Redesigning a nanobody against a Bacteroidota polyketide cyclase family protein

The target was a polyketide cyclase/dehydrase/lipid transport protein from Bacteroidota, or possibly one domain of it. The modelled site was made up mostly of helices, with neighbouring strands and loops.

Target sequence: MKFTCAIDINAPINYVSELFKNPEYLKYHQDGFISKEHLSGTVGSKAAKSKLTYKRLELIETIITNNLPDEFMALYEHKHTTNTMKVNFEALSDTKTKYISEIEYTAFNGFLINVLVKLFPSMFKKQVYKWMQNFKTFCESKYSEQH

Starting nanobody (VHH) sequence: QVQLVESGGGLVQAGGSLRLSCAASGRNVSKYALGWFRQAPGKEREIVGAISRRGDSTYYADSVRGRVTISRDYAQNTVYLQMNSLKPEDTAVYYCAAWRRGESNIFELDDVKFYWGQGTQVTVSS

This is the structural model for those sequences.
């Protein structure tokens, strides 16, 4: 299952990109975020692994590509799902950025998740878009405070 | 707690029709989606069809699409599966199931609990 979400952010691309890559900001736009723990590799580089802990779940992130602001791609592994996320930022103007996220779910593990995928396929895209909206709001609020 | 009791299974000729019923009871039954699953010998249990808690959305598996209709009676707390144009490959134990989806968040999938009936046998002879 593969889908694309896109949203416009009213902030400069380099500002948006710096907020995206700093894990200290995850708690402000990702619901239930608790911590990000570096596991292996060089922080922020290809093959770096991190454990992300949320109130109700844990993820293992493996970086595939980090050429921000142009492109970021990672593999995310969870108990029930495996997905890639590819993020691209594009400058629409000096103060406006296009945020594009391409998600590919490559595995669904368990009877329940496979039933829910058939019944509610739109739930995955809606969740991704909600978190992209939260990041947009965070970026715009923080940029507005400082400028 | 939700309890589910299936009925209406039996032996039917290929091309025939059968209506399965599932009586649901328990606390907050109206908050649950209801569905039909089946399991043939030597195969994994598979979804046949489902109806949302409000009845405004239905799902049908591709293998039965156009041949089955799911409906829900809120006064009797009963879900029905009307099966038409039955084929020998429809032979299975049919299970009624009830569940509440996690609160619109894929991160709450471990909180989703399925309730199952005991099943009713459907046998389609050629």

Numbering runs sequentially along each chain and follows no antibody scheme. All structures, and whether each replacement raised or lowered binding, were predicted by computation and never checked by experiment.

Round 1. Y59G in CDR2 and V112N in CDR3 left predicted binding about the same. Neither this variant nor the starting nanobody could be placed reliably on the target, so there were no contacts to interpret. The starting sequence was kept.

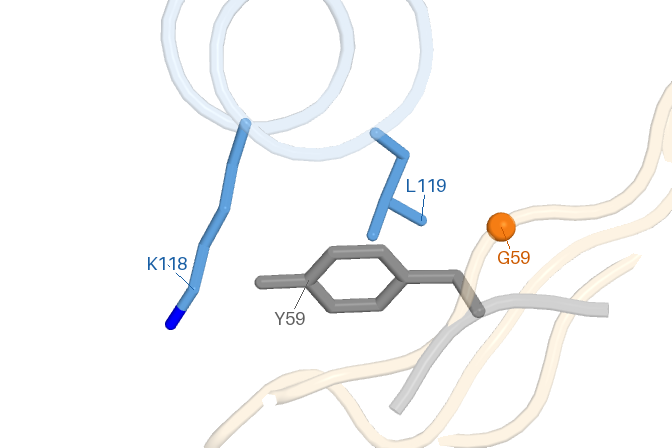
Binder Y59G near target K118 and L119, with the old side chain gray, the new one orange and target residues blue. Each close-up shows one of several predicted models, with close polar atoms joined by dashes; the text follows the consensus of the predictions, so the two can differ.

Round 2. N105K and F114I, both in CDR3, were predicted to impair binding and were dropped. The pair added a positive charge and removed an aromatic ring, but without a dependable pose the cause stayed unclear.

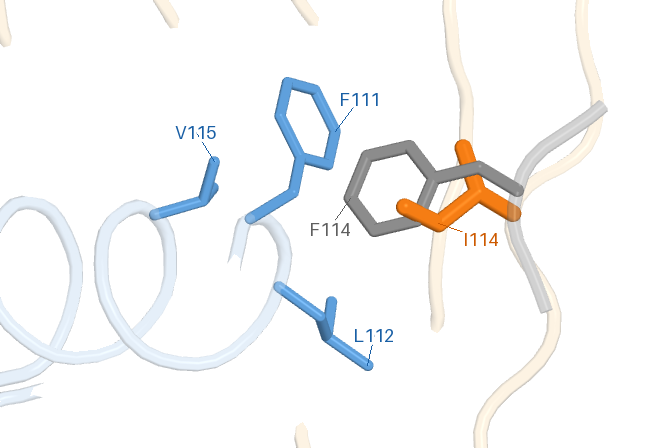
Binder F114I with target F111, L112 and V115.

Round 3. R101F and I106W in CDR3 were predicted to be harmless but no help. Two extra aromatic side chains did not settle the nanobody's position, and the pair was set aside.

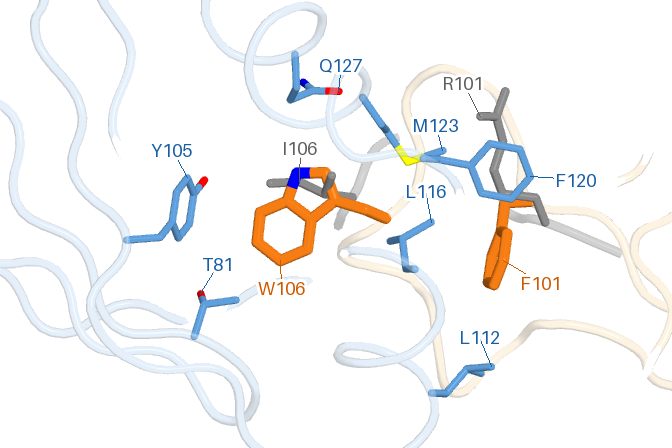
Binder R101F and I106W with target residues including T81, F120 and M123.

Round 4. L109V and D111E in CDR3 gave no real predicted change and were not kept. Both were conservative, shortening a hydrophobic side chain and lengthening an acidic one, and the pose remained uncertain.

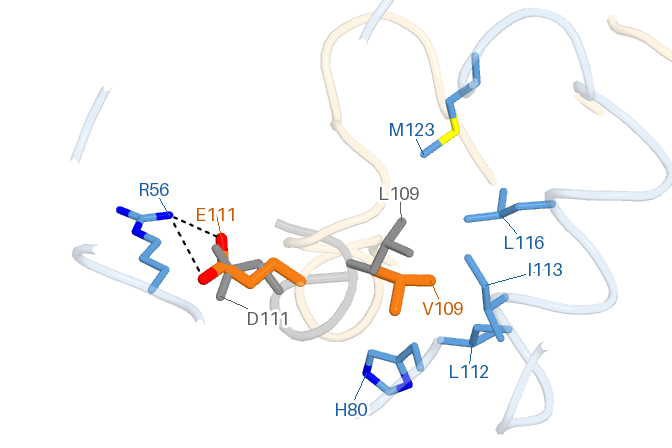
Binder L109V and D111E with target residues including R56, H80 and L116.

Round 5. F107M in CDR3 left predicted affinity about level. Trading a rigid ring for a flexible nonpolar chain produced no trustworthy interface, and the starting nanobody remained the best design so far.

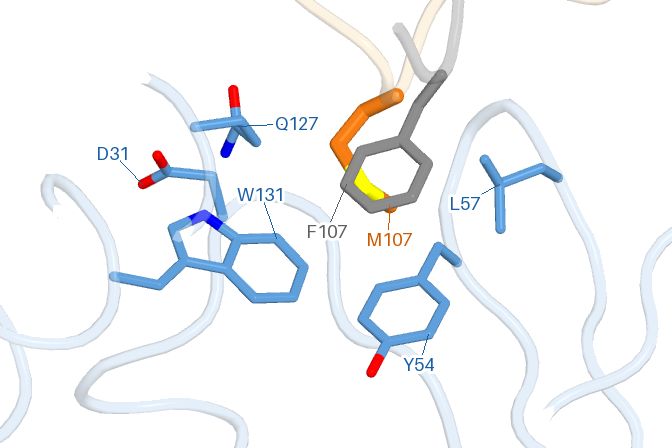
Binder F107M with target residues including L57, Q127 and W131.

Round 6. N105L and F114Y in CDR3 made the nanobody less likely to bind, by the model, and were discarded. The same two positions had changed in round 2, suggesting that at least one original residue mattered, though no reliable contacts showed which.

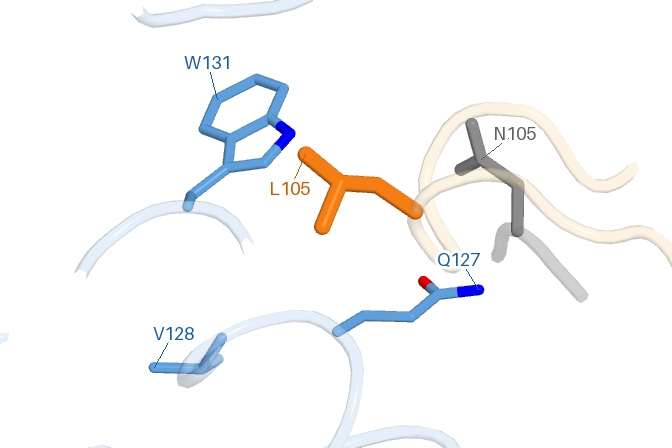
Binder N105L with target Q127, V128 and W131.

Round 7. I106W and F107W in CDR3 were predicted to improve binding, and both were carried forward. A well-defined pose appeared, with binder W106 against target H78, T81, M123 and F124, and binder W107 against target R56, L57, Q127 and W131. The broad indole rings probably anchored the loop by covering mixed polar and nonpolar surface. I106W had not helped alongside R101F, but F107W was never tried alone, so the gain may have needed both.

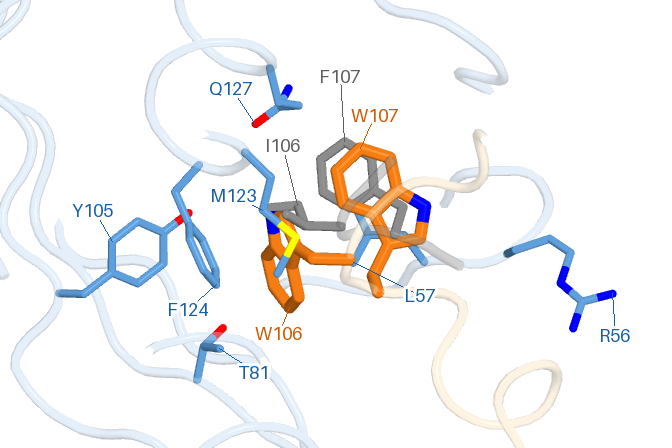
Binder I106W and F107W with target residues including R56, L57, T81 and F124.

Round 8. F114D in CDR3 caused a large predicted loss and was rejected. Binder F114 had rested on target L112 and V115, and with aspartate the pose became uncertain again. A charge probably suited that greasy patch poorly. Isoleucine and tyrosine had also appeared here in losing pairs, hinting at a preference for phenylalanine itself.

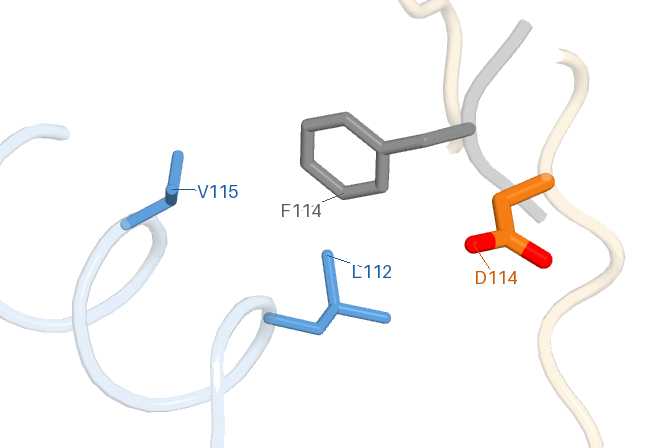
Binder F114D with target L112 and V115.

Round 9. R53P in CDR2, with L109V and V112L in CDR3, brought a predicted gain and gave the best design so far. Binder R53 had lacked a stable partner, whereas P53 lay against target F120. Binder V109 kept target H80, I113 and L116 and added target L112. Binder residue 112 went from grazing target L112 to resting on target L116.

Elsewhere, binder W106 reached target I113 and binder D110 hydrogen-bonded to target H80, while framework I47 left target L119. Wider nonpolar contact was a plausible cause, but no single replacement could be credited.

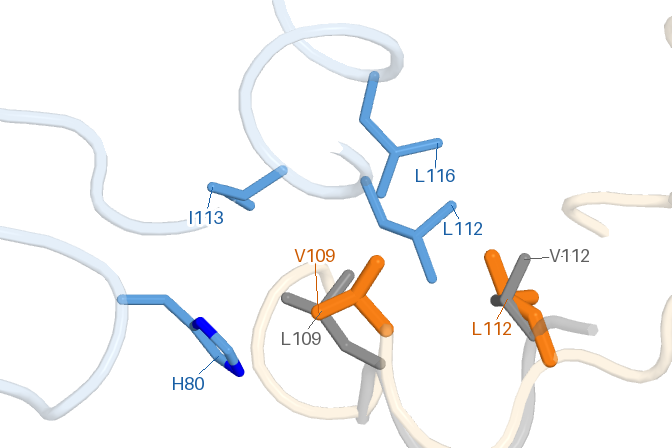
Binder L109V and V112L with target H80, L112, I113 and L116.

Round 10. S52H in CDR2 and L112R in CDR3 were predicted to be roughly neutral and were not adopted. The histidine lay against target L119 and F120, where serine had only brushed L119, but the arginine gave up target L116. Among other shifts, binder S104 gained a hydrogen bond to target K130, and binder E108 lost its salt bridge to target R56. Gains and losses may have cancelled.

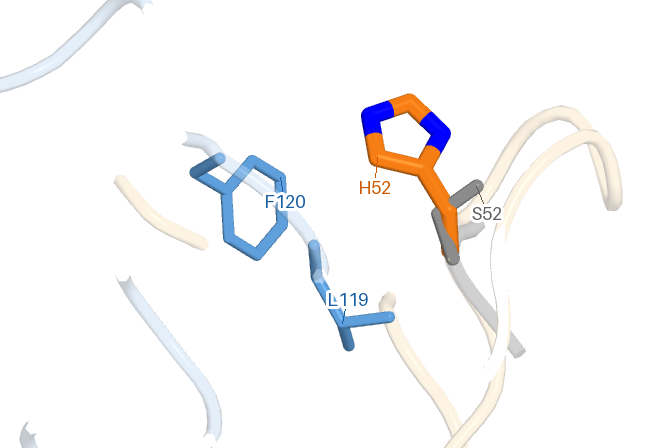
Binder S52H with target L119 and F120.

Round 11. With R101V alone in CDR3, predicted affinity rose, and the replacement was kept. Valine touched target F120 and M123, just as arginine had. Binder A33 gained contact with target F120, and binder S52 took over from binder A50 on target L119. A compact, uncharged side chain probably fitted this hydrophobic surface better, although the bulkier phenylalanine had shown no benefit in round 3, before the pose was defined.

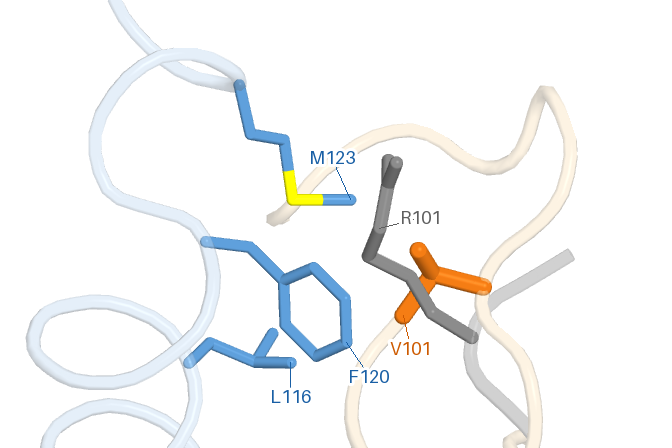
Binder R101V with target L116, F120 and M123.

Round 12. T58V in CDR2 and D110S in CDR3 were predicted to be very harmful and were dropped. Binder position 58 stayed at the fringe of the interface. Binder D110 had made a salt bridge to target K79 and a hydrogen bond to target H80, and serine kept neither. Binder E108 also lost its salt bridge to target R56. The missing charge pairs likely outweighed a new hydrogen bond from binder W106 to target Y105, though T58V could not be cleared.

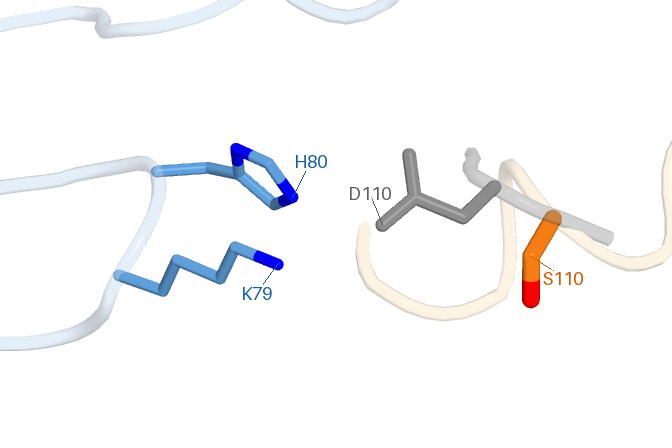
Binder D110S with target K79 and H80.

Round 13. After N105G and L112V in CDR3, predicted affinity fell, so neither was kept. Binder position 105 made only glancing contact either way, while residue 112 moved from skimming target L116 to lying against target L112. Binder A33 and S52 lost the contacts gained in round 11, and binder V101 left target M123. Glycine may have loosened the loop, but its effect was not isolated.

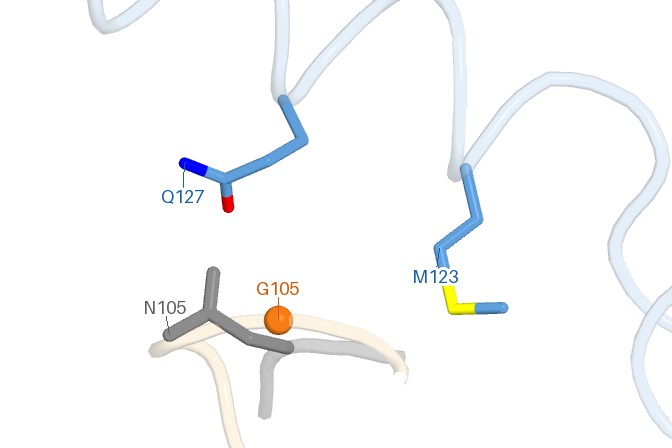
Binder N105G with target M123 and Q127.

Round 14. I51R in CDR2 and N105D in CDR3 made binding far less likely, by the model, and were rejected. Before and after, binder position 51 only brushed target L119, and binder position 105 only brushed target M123 and Q127. Binder I47 and Y59 lost contact with target F111 and V115 respectively, but CDR2 gained contacts around target L119 and F120. These shifts did not explain so large a loss.

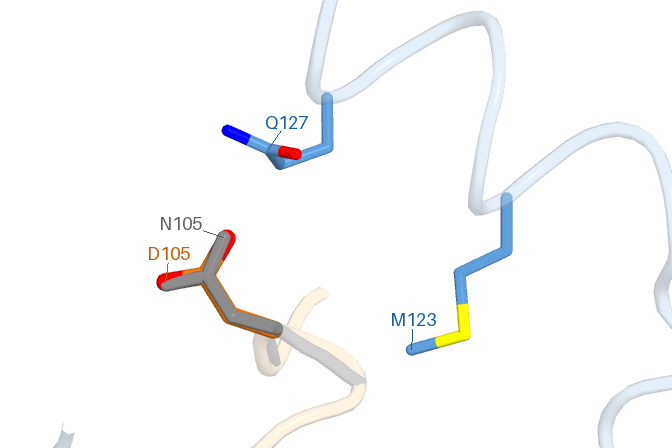
Binder N105D with target M123 and Q127.

Round 15. W99F and S104R in CDR3 were predicted to be helpful, and both entered the best design so far. Binder F99 kept the tryptophan's contact with target V115 and added target F120, although framework I47 left target V115. Binder position 104 still only grazed target M123. The smaller ring may have fitted better, but the two replacements were not tested separately.

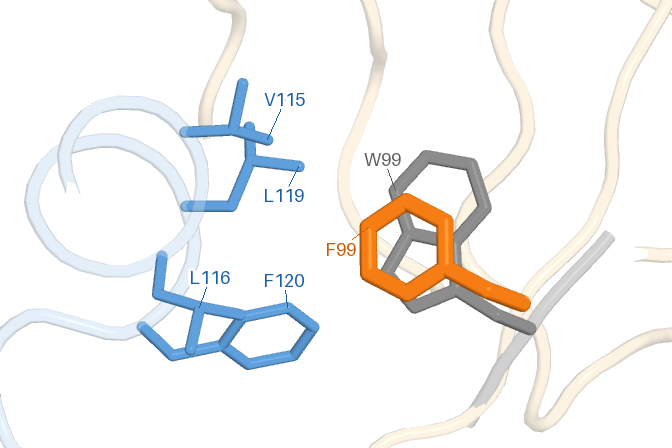
Binder W99F with target V115, L116, L119 and F120.

Round 16. F99L, V109Y and D111K in CDR3 produced a steep predicted loss and were discarded. Binder L99 left target V115 and scarcely reached target F120. Binder Y109 hydrogen-bonded to target H80 but lost target L116, while binder D110 lost its bonds to target K79 and H80. D111K turned a salt bridge with target R56 into a close approach of two positive charges. Repulsion and poorer packing could both have contributed.

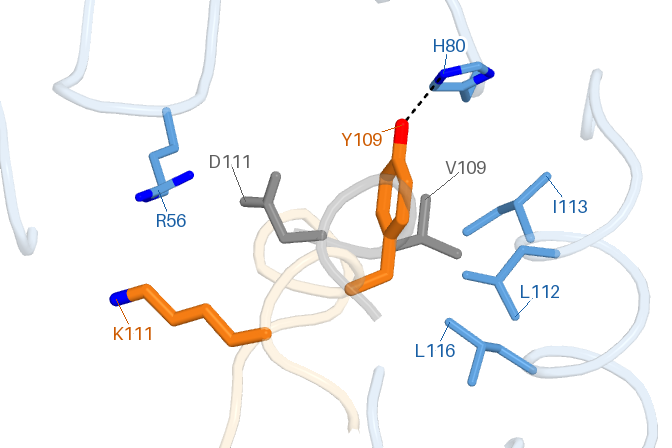
Binder V109Y and D111K with target residues including R56, H80 and L116.

The best design overall came from round 15 and carried R53P, W99F, R101V, S104R, I106W, F107W, L109V and V112L. It was predicted to bind far better than the starting nanobody, with a confidently modelled interface.

Final sequence: QVQLVESGGGLVQAGGSLRLSCAASGRNVSKYALGWFRQAPGKEREIVGAISPRGDSTYYADSVRGRVTISRDYAQNTVYLQMNSLKPEDTAVYYCAAFRVGERNWWEVDDLKFYWGQGTQVTVSS

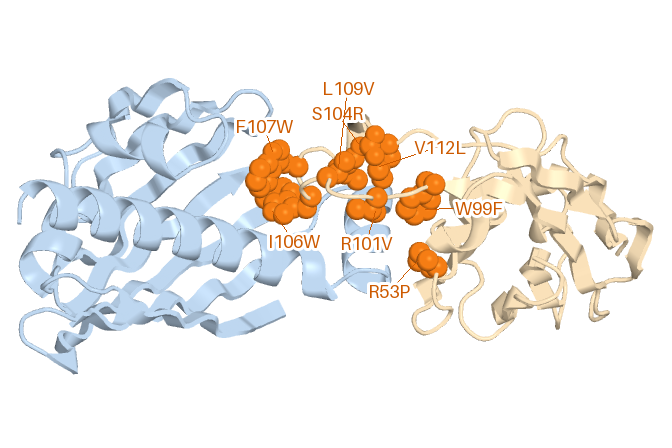
The final complex, with the target pale blue, the binder pale orange and side chains that differ from the start as orange spheres.

For this target, the predictions favored a largely hydrophobic CDR3 anchored by tryptophans at binder positions 106 and 107. Around them, they favored phenylalanines at 99 and 114 and compact nonpolar residues at 53, 101 and 109, together covering target L112, V115, L116, F120 and M123. They also favored aspartates at binder 110 and 111, facing target K79 and R56 respectively.

The clearest thing to avoid was aspartate at binder 114. Designs that removed the acid at 110 or 111, or replaced binder N105, were also always predicted to bind worse, although those replacements never came alone.